# Reshaping a Minibinder's Interface with RsfS

The target is ribosomal silencing factor RsfS from Bacillota, a protein that keeps the two ribosomal subunits from joining.

Target sequence: MENNREKIETILKACDEKKAYSFSVIDISNISTIADYFIICSVNNERQGEAVADEIINKMSKIGVKLIHKEGYQTKRWILLDYGFAVVHIFHKDERYVYDLEKLWSEGTDIDVEDYGIENWN

Starting binder, 80 residues long: MTDAEREELDRLNAELVRRVERLIDQLARLSEELRRRVQRIHDNILERARENPGPRGREFFRMALITLIIFAARLVARNQ

Structure prediction before any mutation:
């Protein structure tokens, strides 16, 4: 059985170190019938978004977890990182709530990010 | 956004819609419950895209469809 807690903590720590904020973790296992997560955060500009993505990739590589796919590098206002067990969404602040991605996946279960030892702020 | 950029994004989004529809058809053969869930999310994405026709709405549509495709493709693979 894989330890998804360590993987999620690693992603959130990378985000926090690069000053991403407004974290949301959605457990979509009830929809997928397997352990699956969305991890969502906000950044203030495109350069910060790339820095967050790069730090996630670096830290995850150090624990042996490979990136499967990434999207959004044309505009950099919404970056998607696919890790299989989880999909990470990094939003420019001006895009984060316009379309409300979390609402589209509202059948999932929100997890308090402070359960992973990360202080959540706006 | 130029007219050419808009037309290309509309073309890409039409392709992504067709990919979602094929995945929904595959799910229909595996689990009607999973098919309904994916269809509901897809319908909600389509509705929000229609409500937001500008360039940001079109980019939302692309990224939301890619997200749904990743999810649906995994459902198909893991339920075979």

The site on RsfS spans strands carrying Phe38, Trp78, Leu80 and His89, with Tyr99 and Trp105 in nearby loops. It also includes the acidic residues Asp36, Glu71, Asp82, Glu95 and Glu107. The binder faces it with helices 2 and 3.

All structures and binding effects here are predictions, and experiments might disagree. Each candidate makes one replacement in the incumbent, the best design so far, and is compared with it.

## 1. Phe60→Tyr

Phe60→Tyr is worth a look, because it greatly improves predicted binding. In helix 3, phenylalanine rests against the target's Trp78, Tyr99 and Leu104. Tyrosine keeps the aromatic partners, trades Leu104 for Val98 and Glu95, and hydrogen-bonds to Glu95. The hydroxyl probably helps by reaching a polar partner while the ring stays packed, though neighboring contacts also change. This candidate becomes the incumbent.

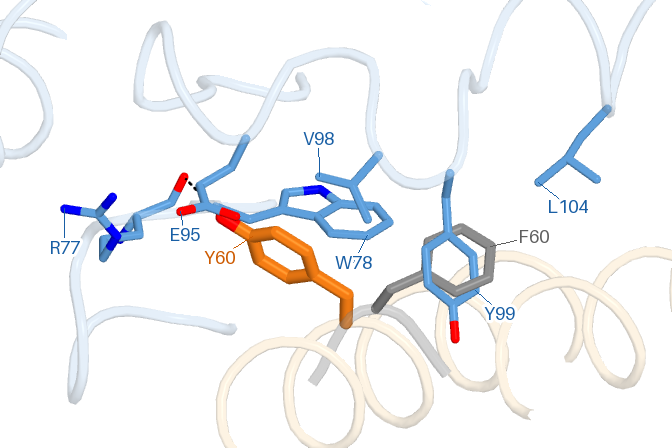
Phe60→Tyr, with the old side chain gray, the new one orange, and target residues including Trp78, Glu95 and Tyr99 blue. Throughout, dashed lines are the polar contacts of just the one model drawn; some don't hold up in repeat predictions, and the text doesn't count them.

## 2. Phe61→Leu

When introduced into this binder, Phe61→Leu has little effect on predicted binding. This helix 3 position loses a backbone hydrogen bond to target Tyr99, and leucine finds no lasting contact. The backbone of binder Gly57 bonds to Tyr99 instead. The ring seems dispensable, but the incumbent stands.

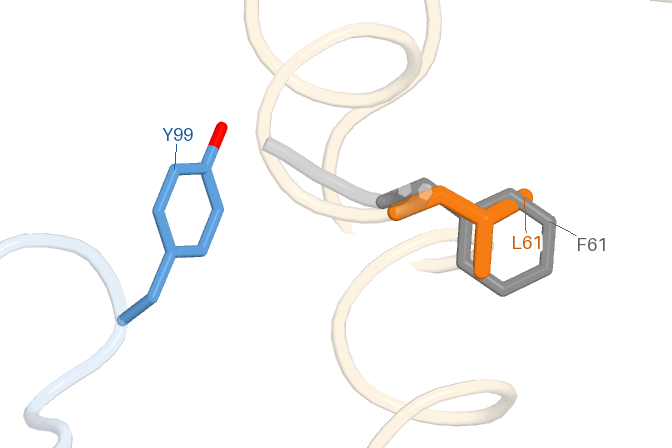
Phe61→Leu beside target Tyr99.

## 3. Leu75→Pro

Introducing Leu75→Pro sharply decreases predicted affinity. Leucine lies against target Ser32, whereas proline only grazes Ser32 and Thr33. Proline also lacks the backbone NH that a helix uses for hydrogen bonding, so strain in helix 3 may matter more than the weakened contact. Leu75 stays.

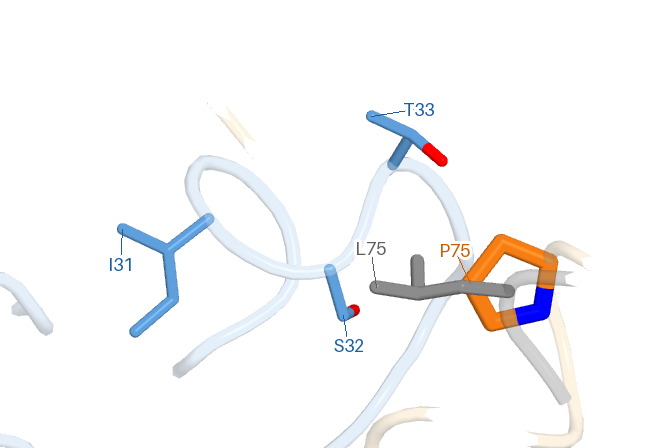
Leu75→Pro with target Ile31, Ser32 and Thr33.

## 4. Met63→Trp

I'd call Met63→Trp a heavy loser for predicted binding. Methionine extends from helix 3 to the target's Glu71, Gly72 and Trp78. With tryptophan, the binder cannot be placed reliably, so its new contacts are unknown. A rigid double ring plausibly fails to fit where a flexible chain does, and Met63 remains.

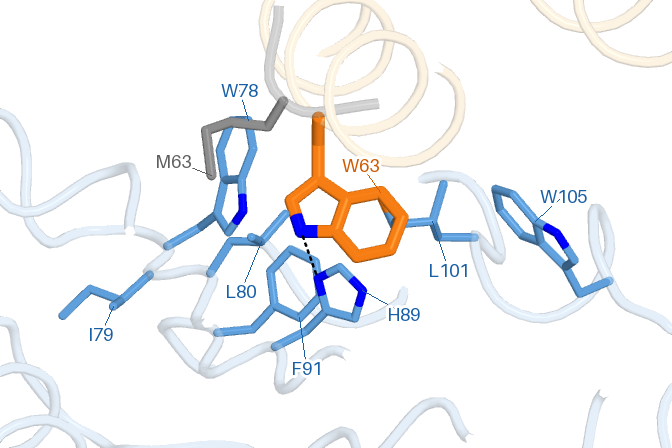
Met63→Trp among target residues including Trp78, Leu80, His89 and Phe91.

## 5. Arg40→Glu

The Arg40→Glu candidate shows reduced binding in the model. Arginine in helix 2 forms a salt bridge with target Glu107, and glutamate puts a negative charge beside that same acid. Binder Tyr60 also loses its hold on target Glu95. Turning attraction into repulsion is the likely cost, and Arg40 is kept.

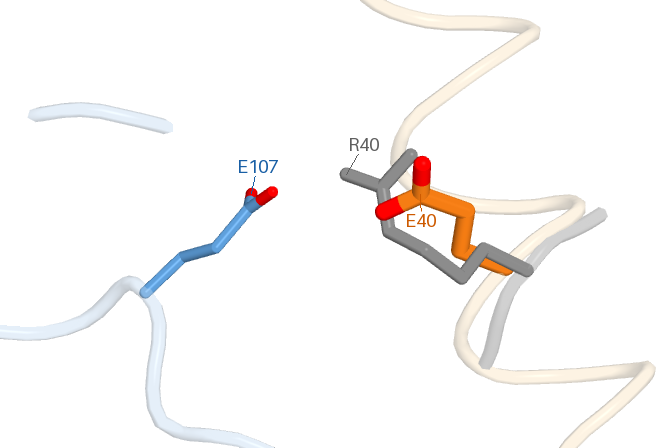
Arg40→Glu beside target Glu107.

## 6. Met63→Ser

The Met63→Ser candidate is predicted to be a far worse binder than the incumbent. Its position on the target is uncertain, but serine is probably too short and polar to replace methionine against target Trp78. With both a larger and a smaller residue faring badly, fit appears to matter here. Methionine stays.

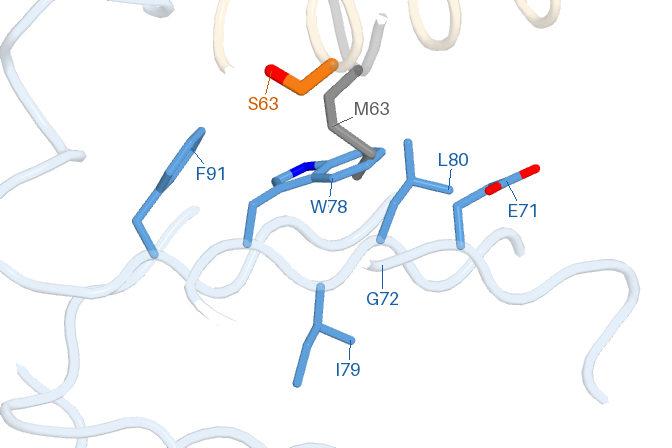
Met63→Ser with target residues including Glu71, Gly72 and Trp78.

## 7. Ile66→Leu

Ile66→Leu deserves a look, because it severely impairs modelled binding. Leucine keeps isoleucine's contact with target Glu71 and adds Trp78, but the binder shifts. Some contacts form elsewhere, while binder Tyr60 loses its packing against target Trp78 and its hydrogen bond to Glu95. Moving a side-chain branch seems enough to reseat helix 3 unfavorably, so Ile66 remains.

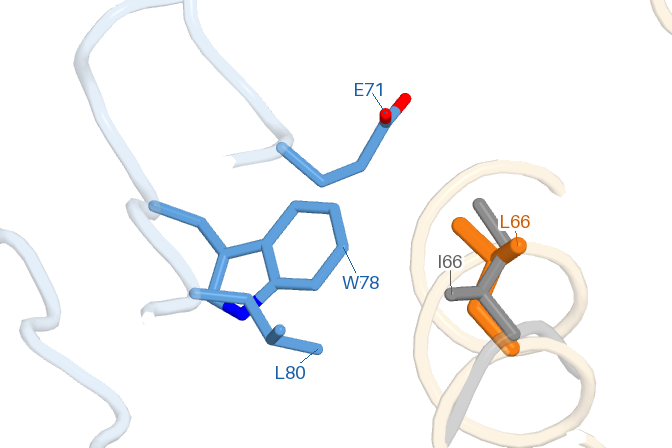
Ile66→Leu with target Glu71, Trp78 and Leu80.

## 8. Leu68→Tyr

Placed in this binder, Leu68→Tyr makes no clear difference to predicted binding. Either side chain reaches from helix 3 to target Trp105. The larger ring gains no partner, and a few contacts elsewhere lapse, including that of binder Thr67 with the same tryptophan. The incumbent is unchanged.

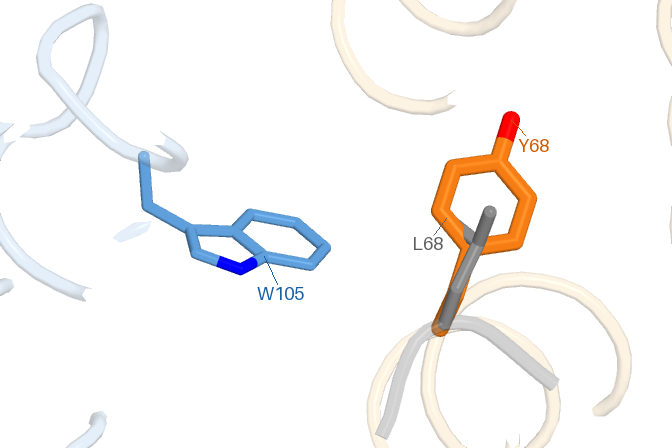
Leu68→Tyr beside target Trp105.

## 9. Thr67→Ile

Introducing Thr67→Ile greatly lowers computed affinity. Threonine in helix 3 meets the target's Phe38, His89 and Trp105, and isoleucine adds Trp78 and Leu80. However, binder Phe61 and Ala64 lose contact with target Tyr99, as does binder Glu59 with target Thr75. The extra nonpolar bulk may unsettle the helix, or this spot may prefer a polar group. Thr67 stays.

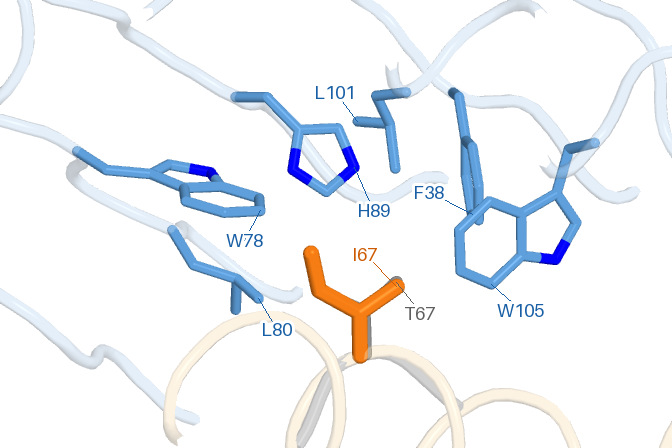
Thr67→Ile among target residues including Phe38, Trp78, Leu80, His89 and Trp105.

## 10. Phe61→Tyr

I'd call Phe61→Tyr neutral for predicted binding. As with leucine, the backbone hydrogen bond to target Tyr99 disappears and nothing persistent replaces it at this position. The added hydroxyl finds no steady partner, which may be why it does not repeat the gain at binder position 60. Phe61 is retained.

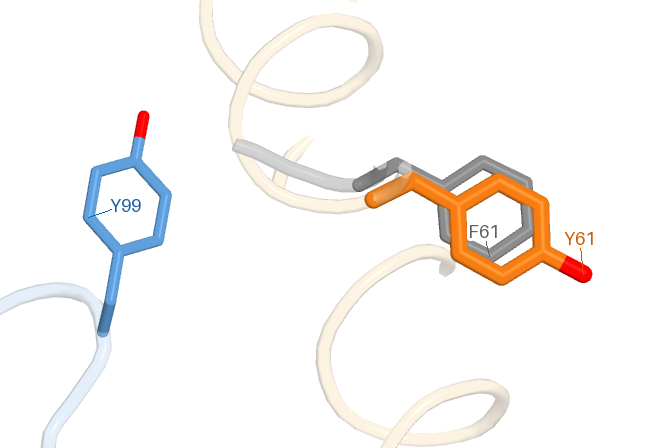
Phe61→Tyr beside target Tyr99.

## 11. Thr67→Gln

The Thr67→Gln candidate shows essentially unchanged binding in the model. Glutamine gives up target Phe38, stays against His89 and Trp105, and hydrogen-bonds to Trp105. Since glutamine is also larger than threonine, isoleucine's penalty seems to reflect shape or lost polarity more than size alone. The incumbent keeps threonine.

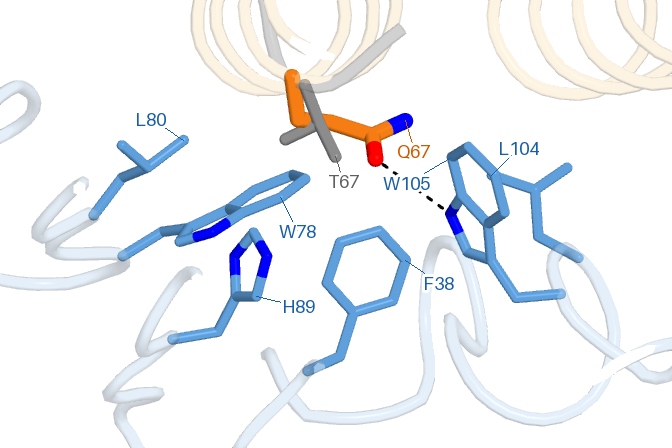
Thr67→Gln with target residues including Phe38, His89 and Trp105.

## 12. Arg74→Ile

The Arg74→Ile candidate is expected to bind far more weakly than the incumbent. Arginine in helix 3 pairs with target Asp82 and lies against Gly84. Isoleucine yields no trustworthy bound arrangement. A short, branched hydrocarbon presumably suits this acidic patch much less than a long, positive side chain does. Arg74 stays.

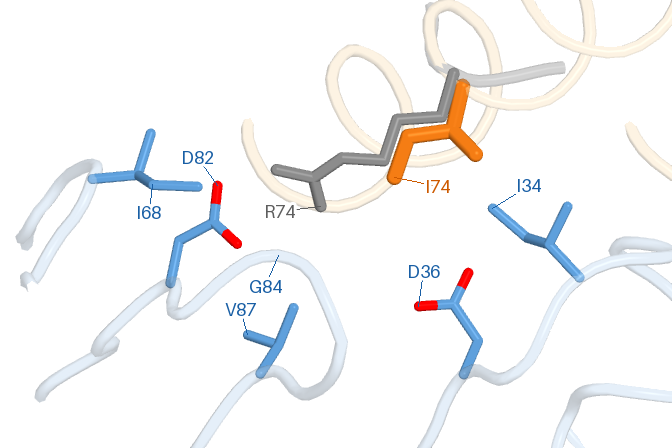
Arg74→Ile, laid onto the incumbent's pose, with target residues including Asp36, Asp82 and Gly84.

## 13. Phe71→Tyr

Phe71→Tyr merits a look, because it improves predicted binding. Phenylalanine in helix 3 touches the target's Ile28, Ile31, Ser32 and Trp105, while tyrosine keeps only Ile28 and Trp105. Elsewhere, binder Tyr60 gains a hydrogen bond to target Arg77, and binder Ile45 moves from target Leu104 to Tyr99. The local contacts do not explain the gain, though these wider adjustments may contribute. This candidate becomes the incumbent, carrying Tyr60 with it.

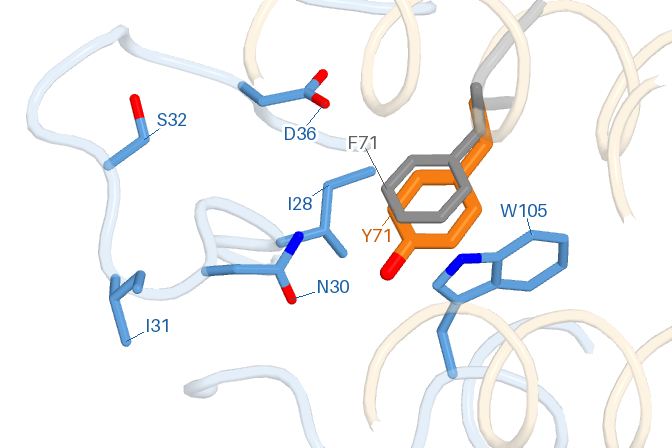
Phe71→Tyr with target residues including Ile28, Ile31, Ser32 and Trp105.

## 14. Asn44→Ala

When made in this binder, Asn44→Ala has no appreciable effect on computed binding. Asparagine in helix 2 sits against target Leu104, which alanine hardly reaches. Trimming the side chain at so little cost suggests that this contact is a minor one. Asn44 is kept.

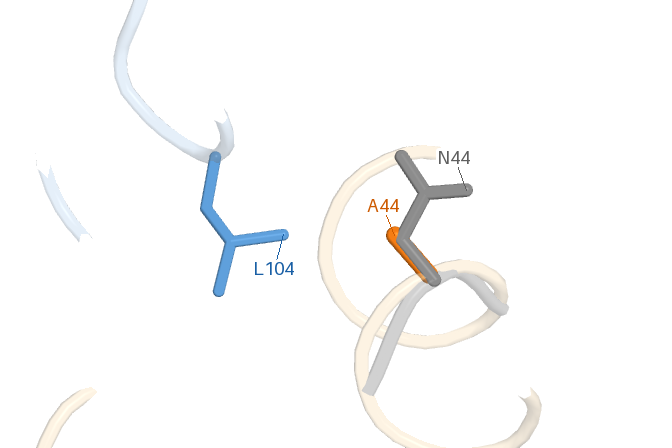
Asn44→Ala beside target Leu104.

## 15. Arg78→Asp

Introducing Arg78→Asp leaves predicted affinity about the same. Arginine in helix 3 contacts target Ile34 and forms a salt bridge with Asp36, whereas aspartate touches Thr33. Binder Arg74 also exchanges its bridge to target Asp82 for a hydrogen bond to the Ala35 backbone. These particular salt bridges thus appear replaceable. The incumbent stands.

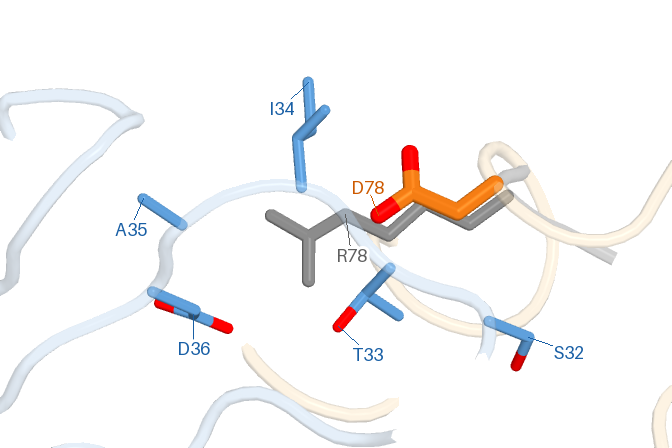
Arg78→Asp with target residues including Thr33, Ile34 and Asp36.

## 16. Ala49→Tyr

I'd rate Ala49→Tyr neutral for modelled binding. In helix 2, alanine hydrogen-bonds through its backbone to target Tyr99. The new tyrosine merely brushes that residue, and binder Tyr60 loses contact with target Arg77. The ring apparently finds little useful surface, and Ala49 remains.

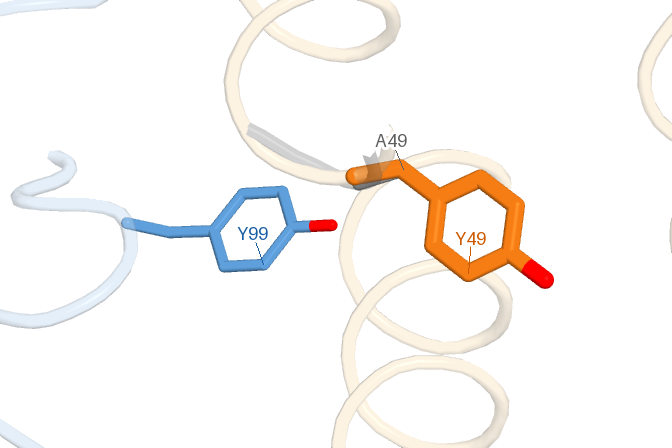
Ala49→Tyr beside target Tyr99.

## 17. Arg56→Leu

The Arg56→Leu candidate shows about the same predicted binding. Arginine in helix 3 forms a salt bridge with target Glu95 but also lies against the positively charged target Arg77. Leucine only skims Arg77. Losing an attraction and a repulsion together may roughly cancel out. Arg56 stays.

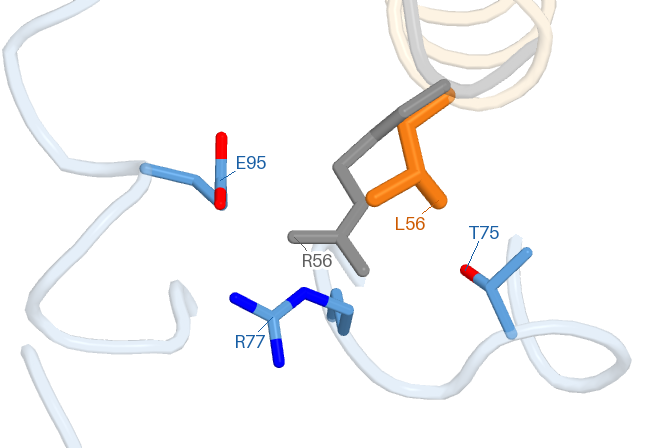
Arg56→Leu with target Thr75, Arg77 and Glu95.

## 18. Arg74→Lys

The Arg74→Lys candidate is predicted to be about as good a binder as the incumbent. Lysine preserves both the packing against target Gly84 and the hydrogen bond to its backbone, while the salt bridge moves from target Asp82 to Asp36. Set beside the isoleucine result, this suggests that length and positive charge matter more than the exact partner. Arg74 is retained.

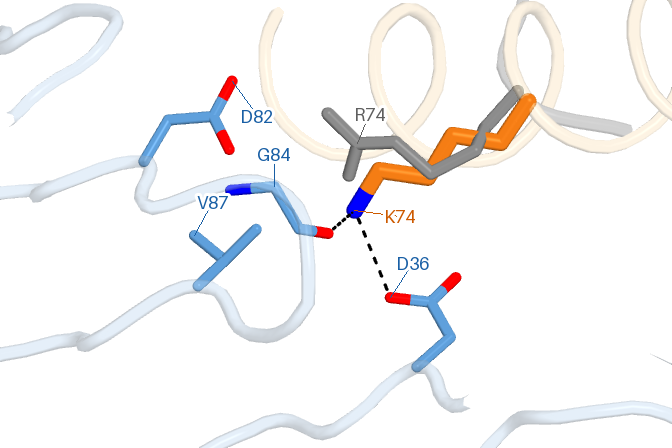
Arg74→Lys with target Asp36, Asp82, Gly84 and Val87.

## What RsfS wants from a binder

The best design overall is candidate 13, which combines Phe60→Tyr and Phe71→Tyr. It is predicted to bind far better than the starting design, and its interface is modelled with confidence.

Final sequence: MTDAEREELDRLNAELVRRVERLIDQLARLSEELRRRVQRIHDNILERARENPGPRGREYFRMALITLIIYAARLVARNQ

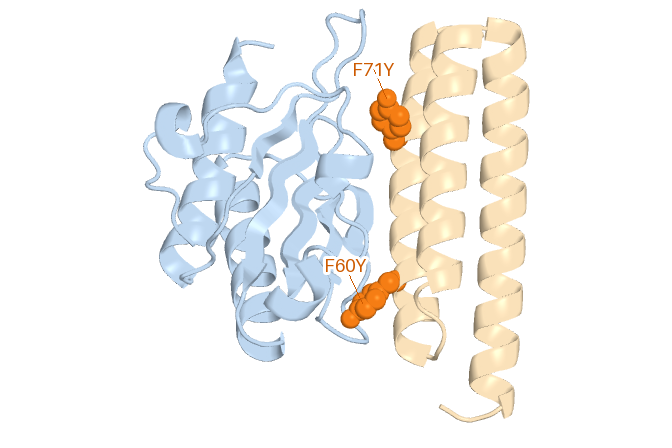
The final complex, with the target pale blue, the binder pale orange, and the side chains from Phe60→Tyr and Phe71→Tyr as orange spheres.

The predictions favor an interface carried mainly by helix 3. Tyrosine is preferred over phenylalanine at binder position 60, where it joins aromatic packing to hydrogen bonds with target Glu95 and Arg77. It is also preferred at binder position 71, against target Ile28 and Trp105. Between them, the binder does best with flexible methionine at 63, isoleucine at 66, and polar threonine or glutamine at 67.

Positive charge is favored at binder position 40, facing target Glu107, and at position 74, where arginine or lysine can reach a target aspartate. Binder positions 44, 49, 56, 61, 68 and 78 tolerate the replacements tried, without a predicted gain.

The predictions argue against much larger or smaller residues at 63, leucine at 66, isoleucine at 67 or 74, an acid at 40, and proline at 75. They also caution against adding packing for its own sake, since a side chain that touches more of RsfS can still lower predicted affinity.